# Side-chain swaps in a nanobody against D-aminoacyl-tRNA deacylase

Target, D-aminoacyl-tRNA deacylase from Actinomycetes: MRAVVQRVSSASVTVDGTTVGAIDEPGLLVLVGVTHTDTPAEAARLAAKLWGLRILSGEKSCSDIGAPLLVVSQFTLYGDTRKGRRPTWQAAAPGPVAEPLVEAVCAELRGLGAHVETGVFGADMKVGLTNDGPITLVLEI

Starting nanobody (VHH): QVQLQESGGGLVQAGGSLRLSCAASGSIDRIIYMGWYRQAPGKQREFVAISDGESTKYAGSVKGRFTISRDNAKNTVYLQMNSLEPEDTAVYYCNVQTINRFYWGQGTQVTVSA

Here is the predicted structure of the unmutated complex.
Amino acid sequence: MRAVVQRVSSASVTVDGTTVGAIDEPGLLVLVGVTHTDTPAEAARLAAKLWGLRILSGEKSCSDIGAPLLVVSQFTLYGDTRKGRRPTWQAAAPGPVAEPLVEAVCAELRGLGAHVETGVFGADMKVGLTNDGPITLVLEI
Amino acid sequence: QVQLQESGGGLVQAGGSLRLSCAASGSIDRIIYMGWYRQAPGKQREFVAISDGESTKYAGSVKGRFTISRDNAKNTVYLQMNSLEPEDTAVYYCNVQTINRFYWGQGTQVTVSA
Repeated sequence: MRAVVQRVSSASVTVDGTTVGAIDEPGLLVLVGVTHTDTPAEAARLAAKLWGLRILSGEKSCSDIGAPLLVVSQFTLYGDTRKGRRPTWQAAAPGPVAEPLVEAVCAELRGLGAHVETGVFGADMKVGLTNDGPITLVLEI
Repeated sequence: QVQLQESGGGLVQAGGSLRLSCAASGSIDRIIYMGWYRQAPGKQREFVAISDGESTKYAGSVKGRFTISRDNAKNTVYLQMNSLEPEDTAVYYCNVQTINRFYWGQGTQVTVSA
């Protein structure tokens, strides 16, 4: 399971011009990619790591200050760019495998006490953010 | 916008065969996965078969009886269903996935009578 995590002052997801998820205060935007071998165990480990990740102002975590997370599915995090200029995608799990695992990340975060906003899985999403740092991390679970 | 048109469902006796097809139309980015899922009454949707264009994967309950194939020129996926059993009765859904979106078909009913 992969994540790209950005510290944000704000973030939002729109689908067909309608906001479907947003955070309007300091928090994390999280893009989540799923591979074929991922299980709910990877989702739980990612959620725990995100909740305790100390990249907010003053080296605080979301758990320290109750900061929100916006969690968005991202199939392309498993794009293979090692050969040629056209990516390959076979390492990415198909949507029906990925969807319940992205939902499991959100459920695990909520179980830890997080405020979790989401996109719409597999929709034509437009993701807007202000990266406040900038701070961006790539997580491999 | 992408639209999926499923066809080939119907009523068949046990031991019979059906061939499902699903054609993708509209403004389609490169298709990565095409597959079939099914939902029996009172059950959750379950995986049947998937193709990435190079390889195929099947659910254990249909392996050896069902065959998935693709016609990439027509953006069409097929499911050949042989040796049908009453337990195969379900609504069958096509799924098509590009790099940034996935789409579900409307479903087609398959009913296998004893």

The site centred on the target's nonpolar F75, W89, P94 and P96, with polar groups at H36 and D124. Binder I32, Y33, Q97 and I99 covered the aromatic rings, Y37, I50 and W104 met the prolines, and R101 and F102 engaged the target's F121–D124 loop. Numbering is sequential along each chain and follows no antibody scheme.

All structures and binding effects described here were computed, not measured. Each candidate was built from, and compared with, the best design so far, called the working design.

## 1. I32S and N100D

This candidate's predicted affinity sank far below that of the working design, and no reliable pose emerged. In CDR1, I32 had packed against target F75 and W89, while N100 in CDR3 only grazed the target. Lost hydrophobic contact or a negative charge near target D124 could have been responsible.

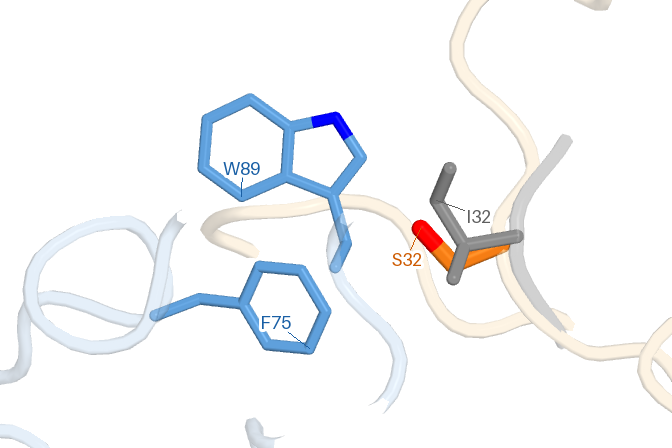
I32S laid onto the earlier pose by target F75 and W89, with the old side chain gray, the new one orange and target residues blue. Each close-up shows one of several predicted models, with close polar atoms joined by dashes; the text counts only contacts that most of the models share.

## 2. Y33S

Against the working design, Y33S ranked far lower for predicted binding. This CDR1 tyrosine had rested on target F75 and P94 and hydrogen-bonded to H36 and the A92 backbone. The candidate could not be placed with confidence; serine was probably too short to span these partners.

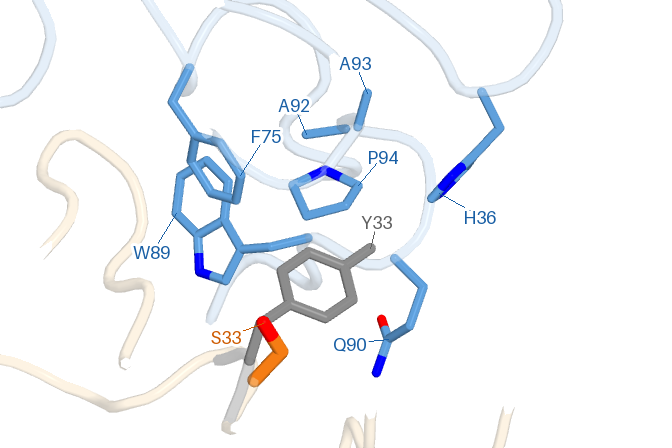
Y33S laid onto the earlier pose, with target H36, F75, A92 and P94.

## 3. Y33W

With Y33W, modelled affinity decreased sharply, and the pose was uncertain. Tryptophan is aromatic but bulkier than tyrosine and lacks its hydroxyl, so the position probably needed a particular shape and polarity beside target H36, F75 and P94.

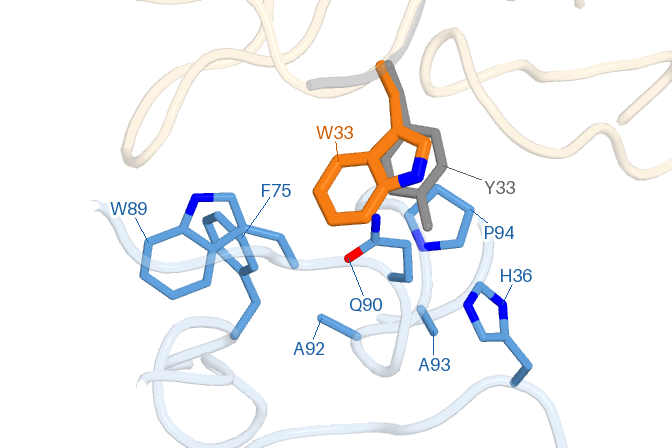
Y33W with target H36, F75, A92 and P94.

## 4. R30I and Q97F

Expected affinity fell well below the working design's, with no dependable pose. R30 in CDR1 had only brushed target R86, P87 and W89, whereas Q97 in CDR3 had contacted F75 and P94 and hydrogen-bonded to the G95 backbone. A phenylalanine side chain cannot form that bond, a plausible cause, although neither swap was tested alone.

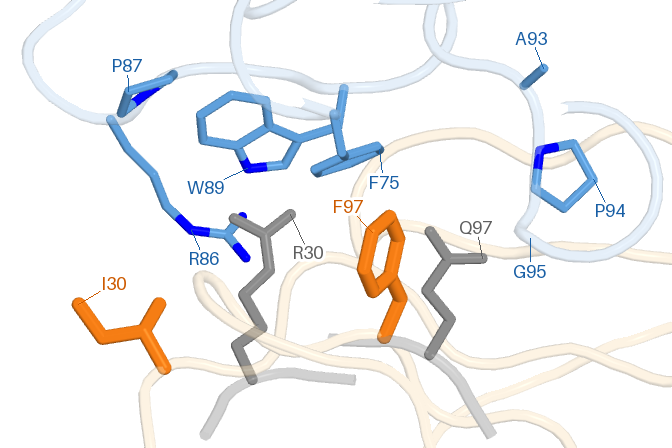
Q97F and R30I with target F75, R86, W89, P94 and G95.

## 5. Y33S and F102Y

This pair ranked far below the working design for computed binding and gave no trustworthy pose. F102 in CDR3 had lain against target F121 and G122, with a backbone hydrogen bond to G122. Y33S alone had already caused a large drop, so the effect of F102Y remained unknown.

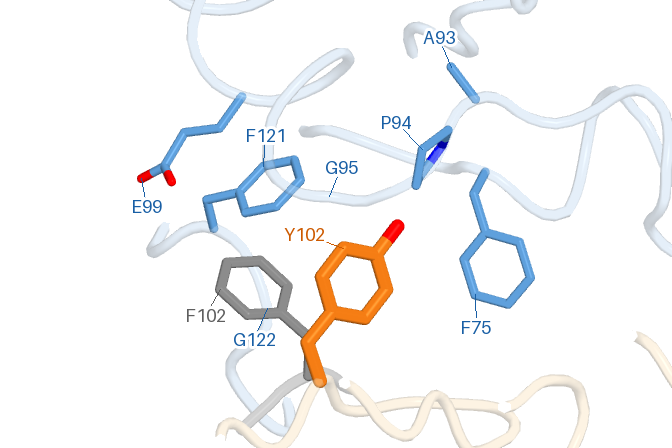
F102Y with target G95, F121 and G122.

## 6. Y33V and I99V

As a result of these swaps, predicted affinity decreased greatly, and the binding mode was unresolved. Valine lacks the ring and hydroxyl of Y33, and at CDR3 position 99 it shortened a side chain that had touched target W89. Either change may have contributed.

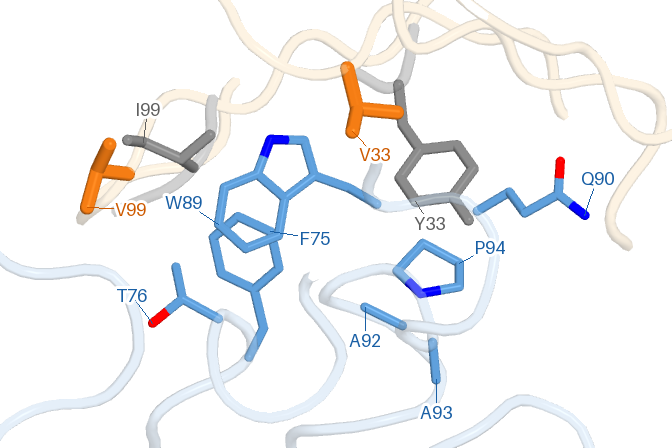
Y33V and I99V with target F75, W89 and P94.

## 7. Y33I and I99L

The candidate's modelled affinity dropped below the working design's. Binder I33 still touched target F75 and P94 but lost tyrosine's hydrogen bonds, while L99 kept W89 and added T76. Binder E54 and N100 gained hydrogen bonds to target Q90 and D124, respectively, and binder R101 lost its salt bridge to D124. The gains apparently did not offset the losses.

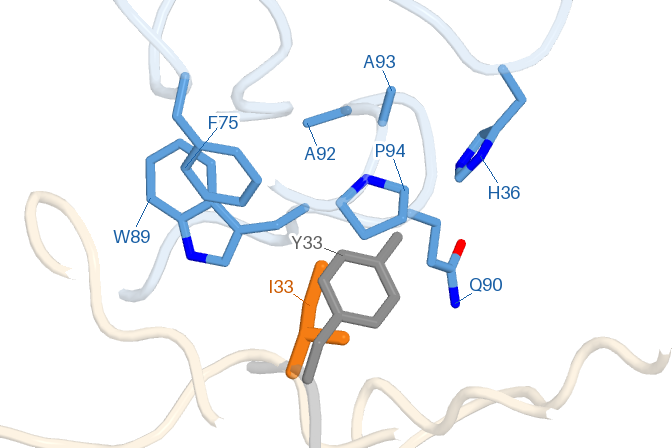
Y33I with target H36, F75, A92 and P94.

## 8. Y33V

Benchmarked against the working design, Y33V ranked far lower for predicted binding, with no credible pose. Valine here was thus enough for a large loss without I99V, probably because it could reproduce neither tyrosine's packing against target F75 and P94 nor its hydrogen bonds.

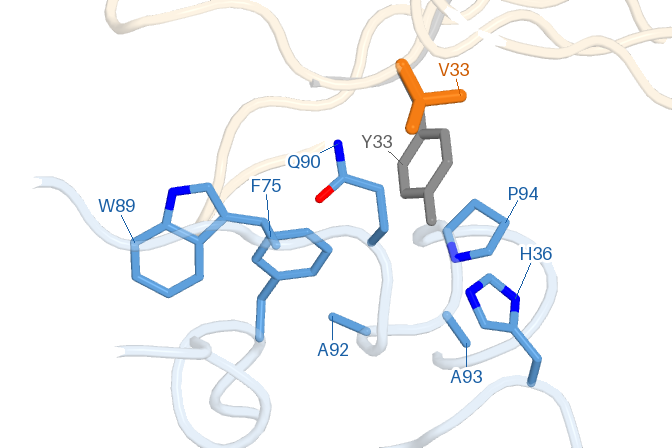
Y33V laid onto the earlier pose, with target H36, F75, A92 and P94.

## 9. R101Y

Following R101Y, computed affinity decreased, and the pose became uncertain. This CDR3 arginine had formed a salt bridge with target D124. Neutral tyrosine cannot do so, which suggested that D124 favored a positive partner.

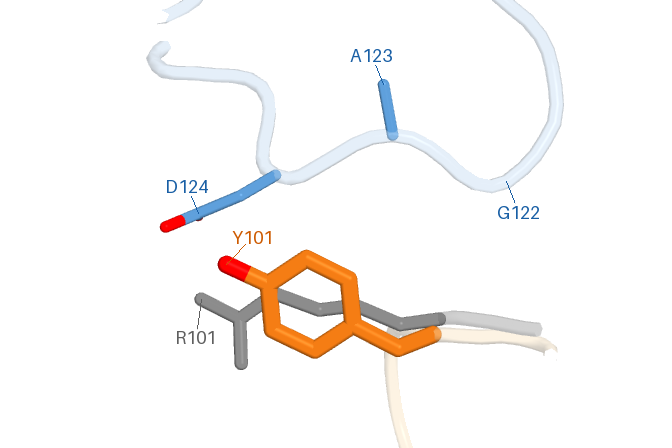
R101Y with target G122, A123 and D124.

## 10. R30Q

The R30Q candidate's predicted affinity stayed about level with the working design's. Glutamine replaced arginine's glancing contacts with a hydrogen bond to target W89. Binder Y33 and D52 also gained contacts with target Q90, as did binder R101 with G122. The added contacts did not explain the flat outcome, and the starting sequence remained the working design.

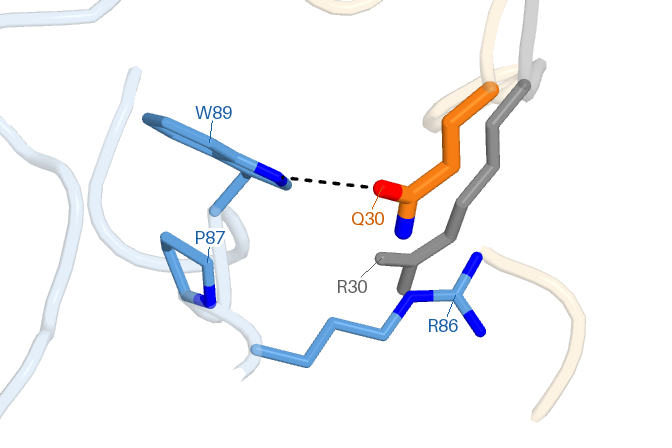
R30Q with target R86, P87 and W89.

## 11. K57Y

Compared with the working design, K57Y ranked higher for modelled binding. The CDR2 lysine had made no lasting contact, whereas tyrosine hydrogen-bonded to target H36 and packed against P94. An aromatic ring suits proline's nonpolar face, and a hydroxyl suits histidine, which probably explained the gain. The swap was carried forward.

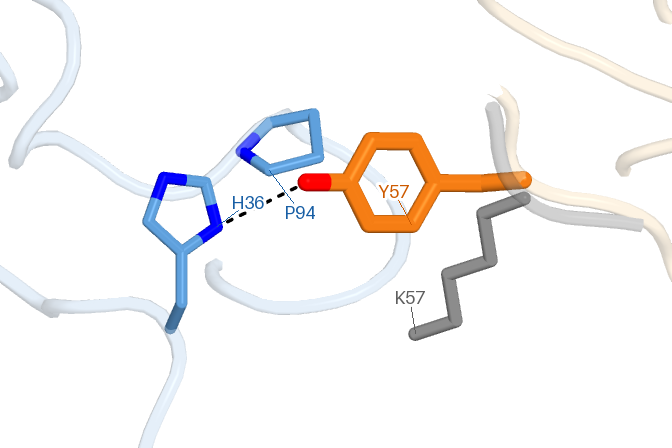
K57Y with target H36 and P94, the old binder laid onto the new pose.

## 12. I32V and N100R

With these swaps, expected affinity increased. Binder V32 preserved the packing against target F75 and W89, and R100 turned a marginal contact into a salt bridge with D124. Meanwhile, binder R101 lost its own bridge to D124, and Q97 lost contact with F75. The new arginine may have been better placed, but neither swap was isolated. Both were kept.

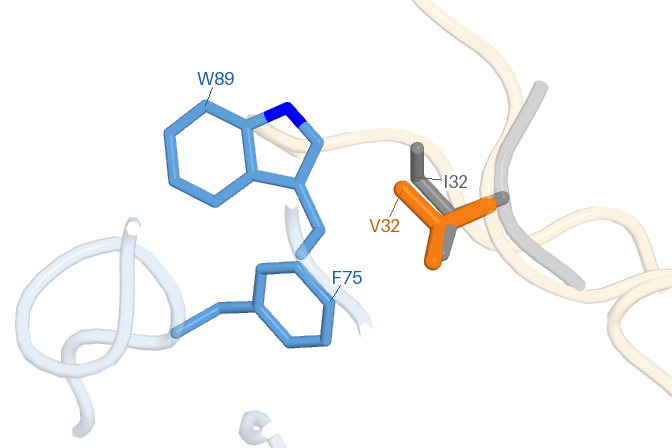
I32V with target F75 and W89.

## 13. S55I

The S55I candidate's predicted affinity rose above the working design's. In CDR2, serine had lacked a steady partner, but isoleucine lay against target H36. Binder Y33 regained the hydrogen bond to H36 seen at the start, and binder R30 and Y57 gained packing against target R86 and V97, respectively. Covering the histidine ring may have steadied this region. S55I joined the working design.

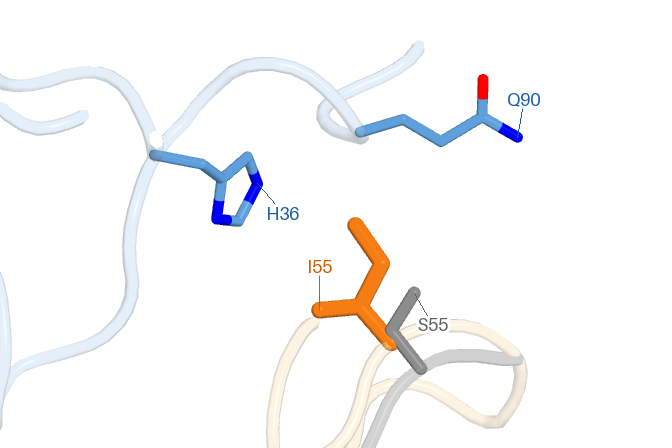
S55I with target H36 and Q90.

## 14. Y33F and R100N

This candidate ranked lower than the working design for computed binding. Binder F33 retained target F75 and P94 but lost the A93 contact and the hydrogen bonds to H36 and A92. Restoring binder N100 removed the salt bridge to D124. Both polar losses plausibly mattered, though their shares could not be separated.

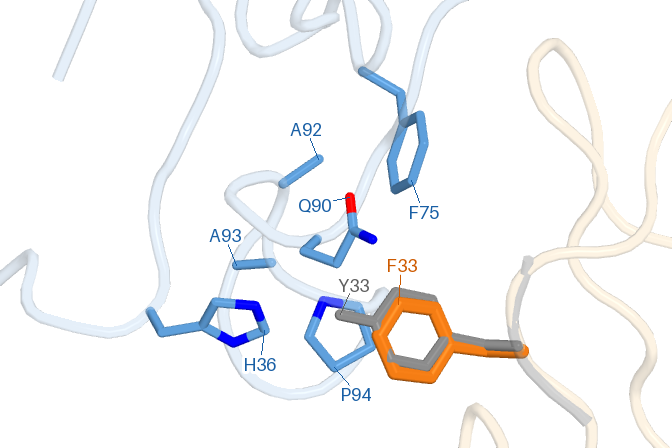
Y33F with target H36, F75, A92, A93 and P94.

## 15. Y57V

As a result of Y57V, predicted affinity decreased. Valine scarcely reached target P94 and lost both the H36 hydrogen bond and the V97 contact. Together with the lysine comparison, this suggested that the position benefited from tyrosine's combination of reach, ring and hydroxyl.

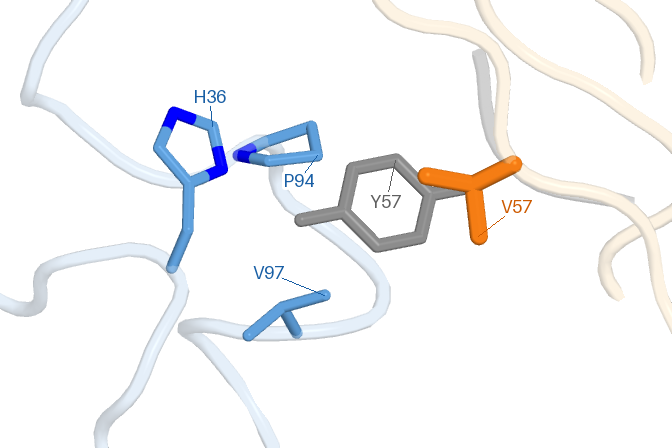
Y57V with target H36, P94 and V97.

## 16. R30S

Modelled affinity for R30S remained roughly level with the working design's. Arginine had contacted target R86 and W89 and hydrogen-bonded to the P87 backbone, while bringing its positive charge close to that of R86. Serine only skimmed W89, and binder F102 lost contact with target G95. Relief of repulsion may have balanced these losses. The swap was not kept.

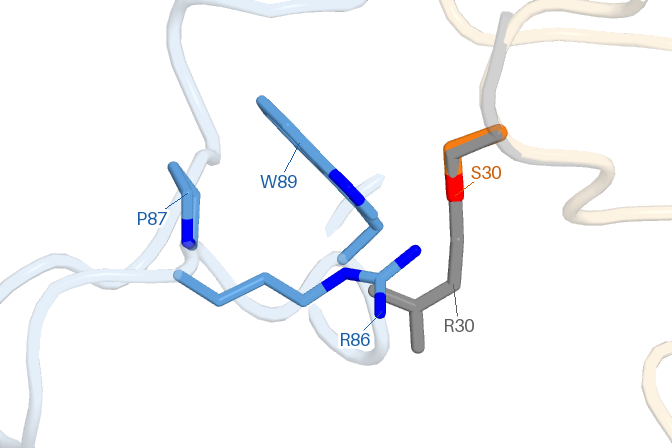
R30S with target R86, P87 and W89.

## The final design and what the target favored

The best design carried I32V, S55I, K57Y and N100R. It ranked far above the start for predicted binding, and its interface was modelled with confidence.

Final nanobody: QVQLQESGGGLVQAGGSLRLSCAASGSIDRIVYMGWYRQAPGKQREFVAISDGEITYYAGSVKGRFTISRDNAKNTVYLQMNSLEPEDTAVYYCNVQTIRRFYWGQGTQVTVSA

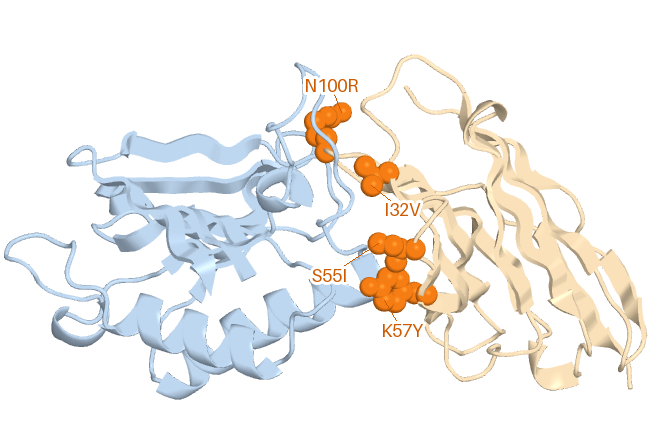
The final complex, with the target pale blue, the binder pale orange and the side chains changed from the start as orange spheres.

The predictions favored tyrosine at binder positions 33 and 57, each packing against target P94 and hydrogen-bonding to H36, with a nonpolar side chain at 55 also covering H36. Aliphatic residues at 32 and 99 met target F75 and W89, and an arginine in CDR3, finally at 100, paired with D124. Binder Q97 and F102 bonded to the target backbone, and framework F47 and I50 covered P96, although none of these four was tested alone. Binder position 30 tolerated glutamine or serine without benefit.

The predictions most consistently disfavored replacing Y33, whether with a smaller side chain or a larger one. They also argued against shortening Y57 or leaving target D124 without a positive partner. Serine at 32, aspartate at 100 and phenylalanine at 97 warranted caution, on the weaker evidence of paired swaps.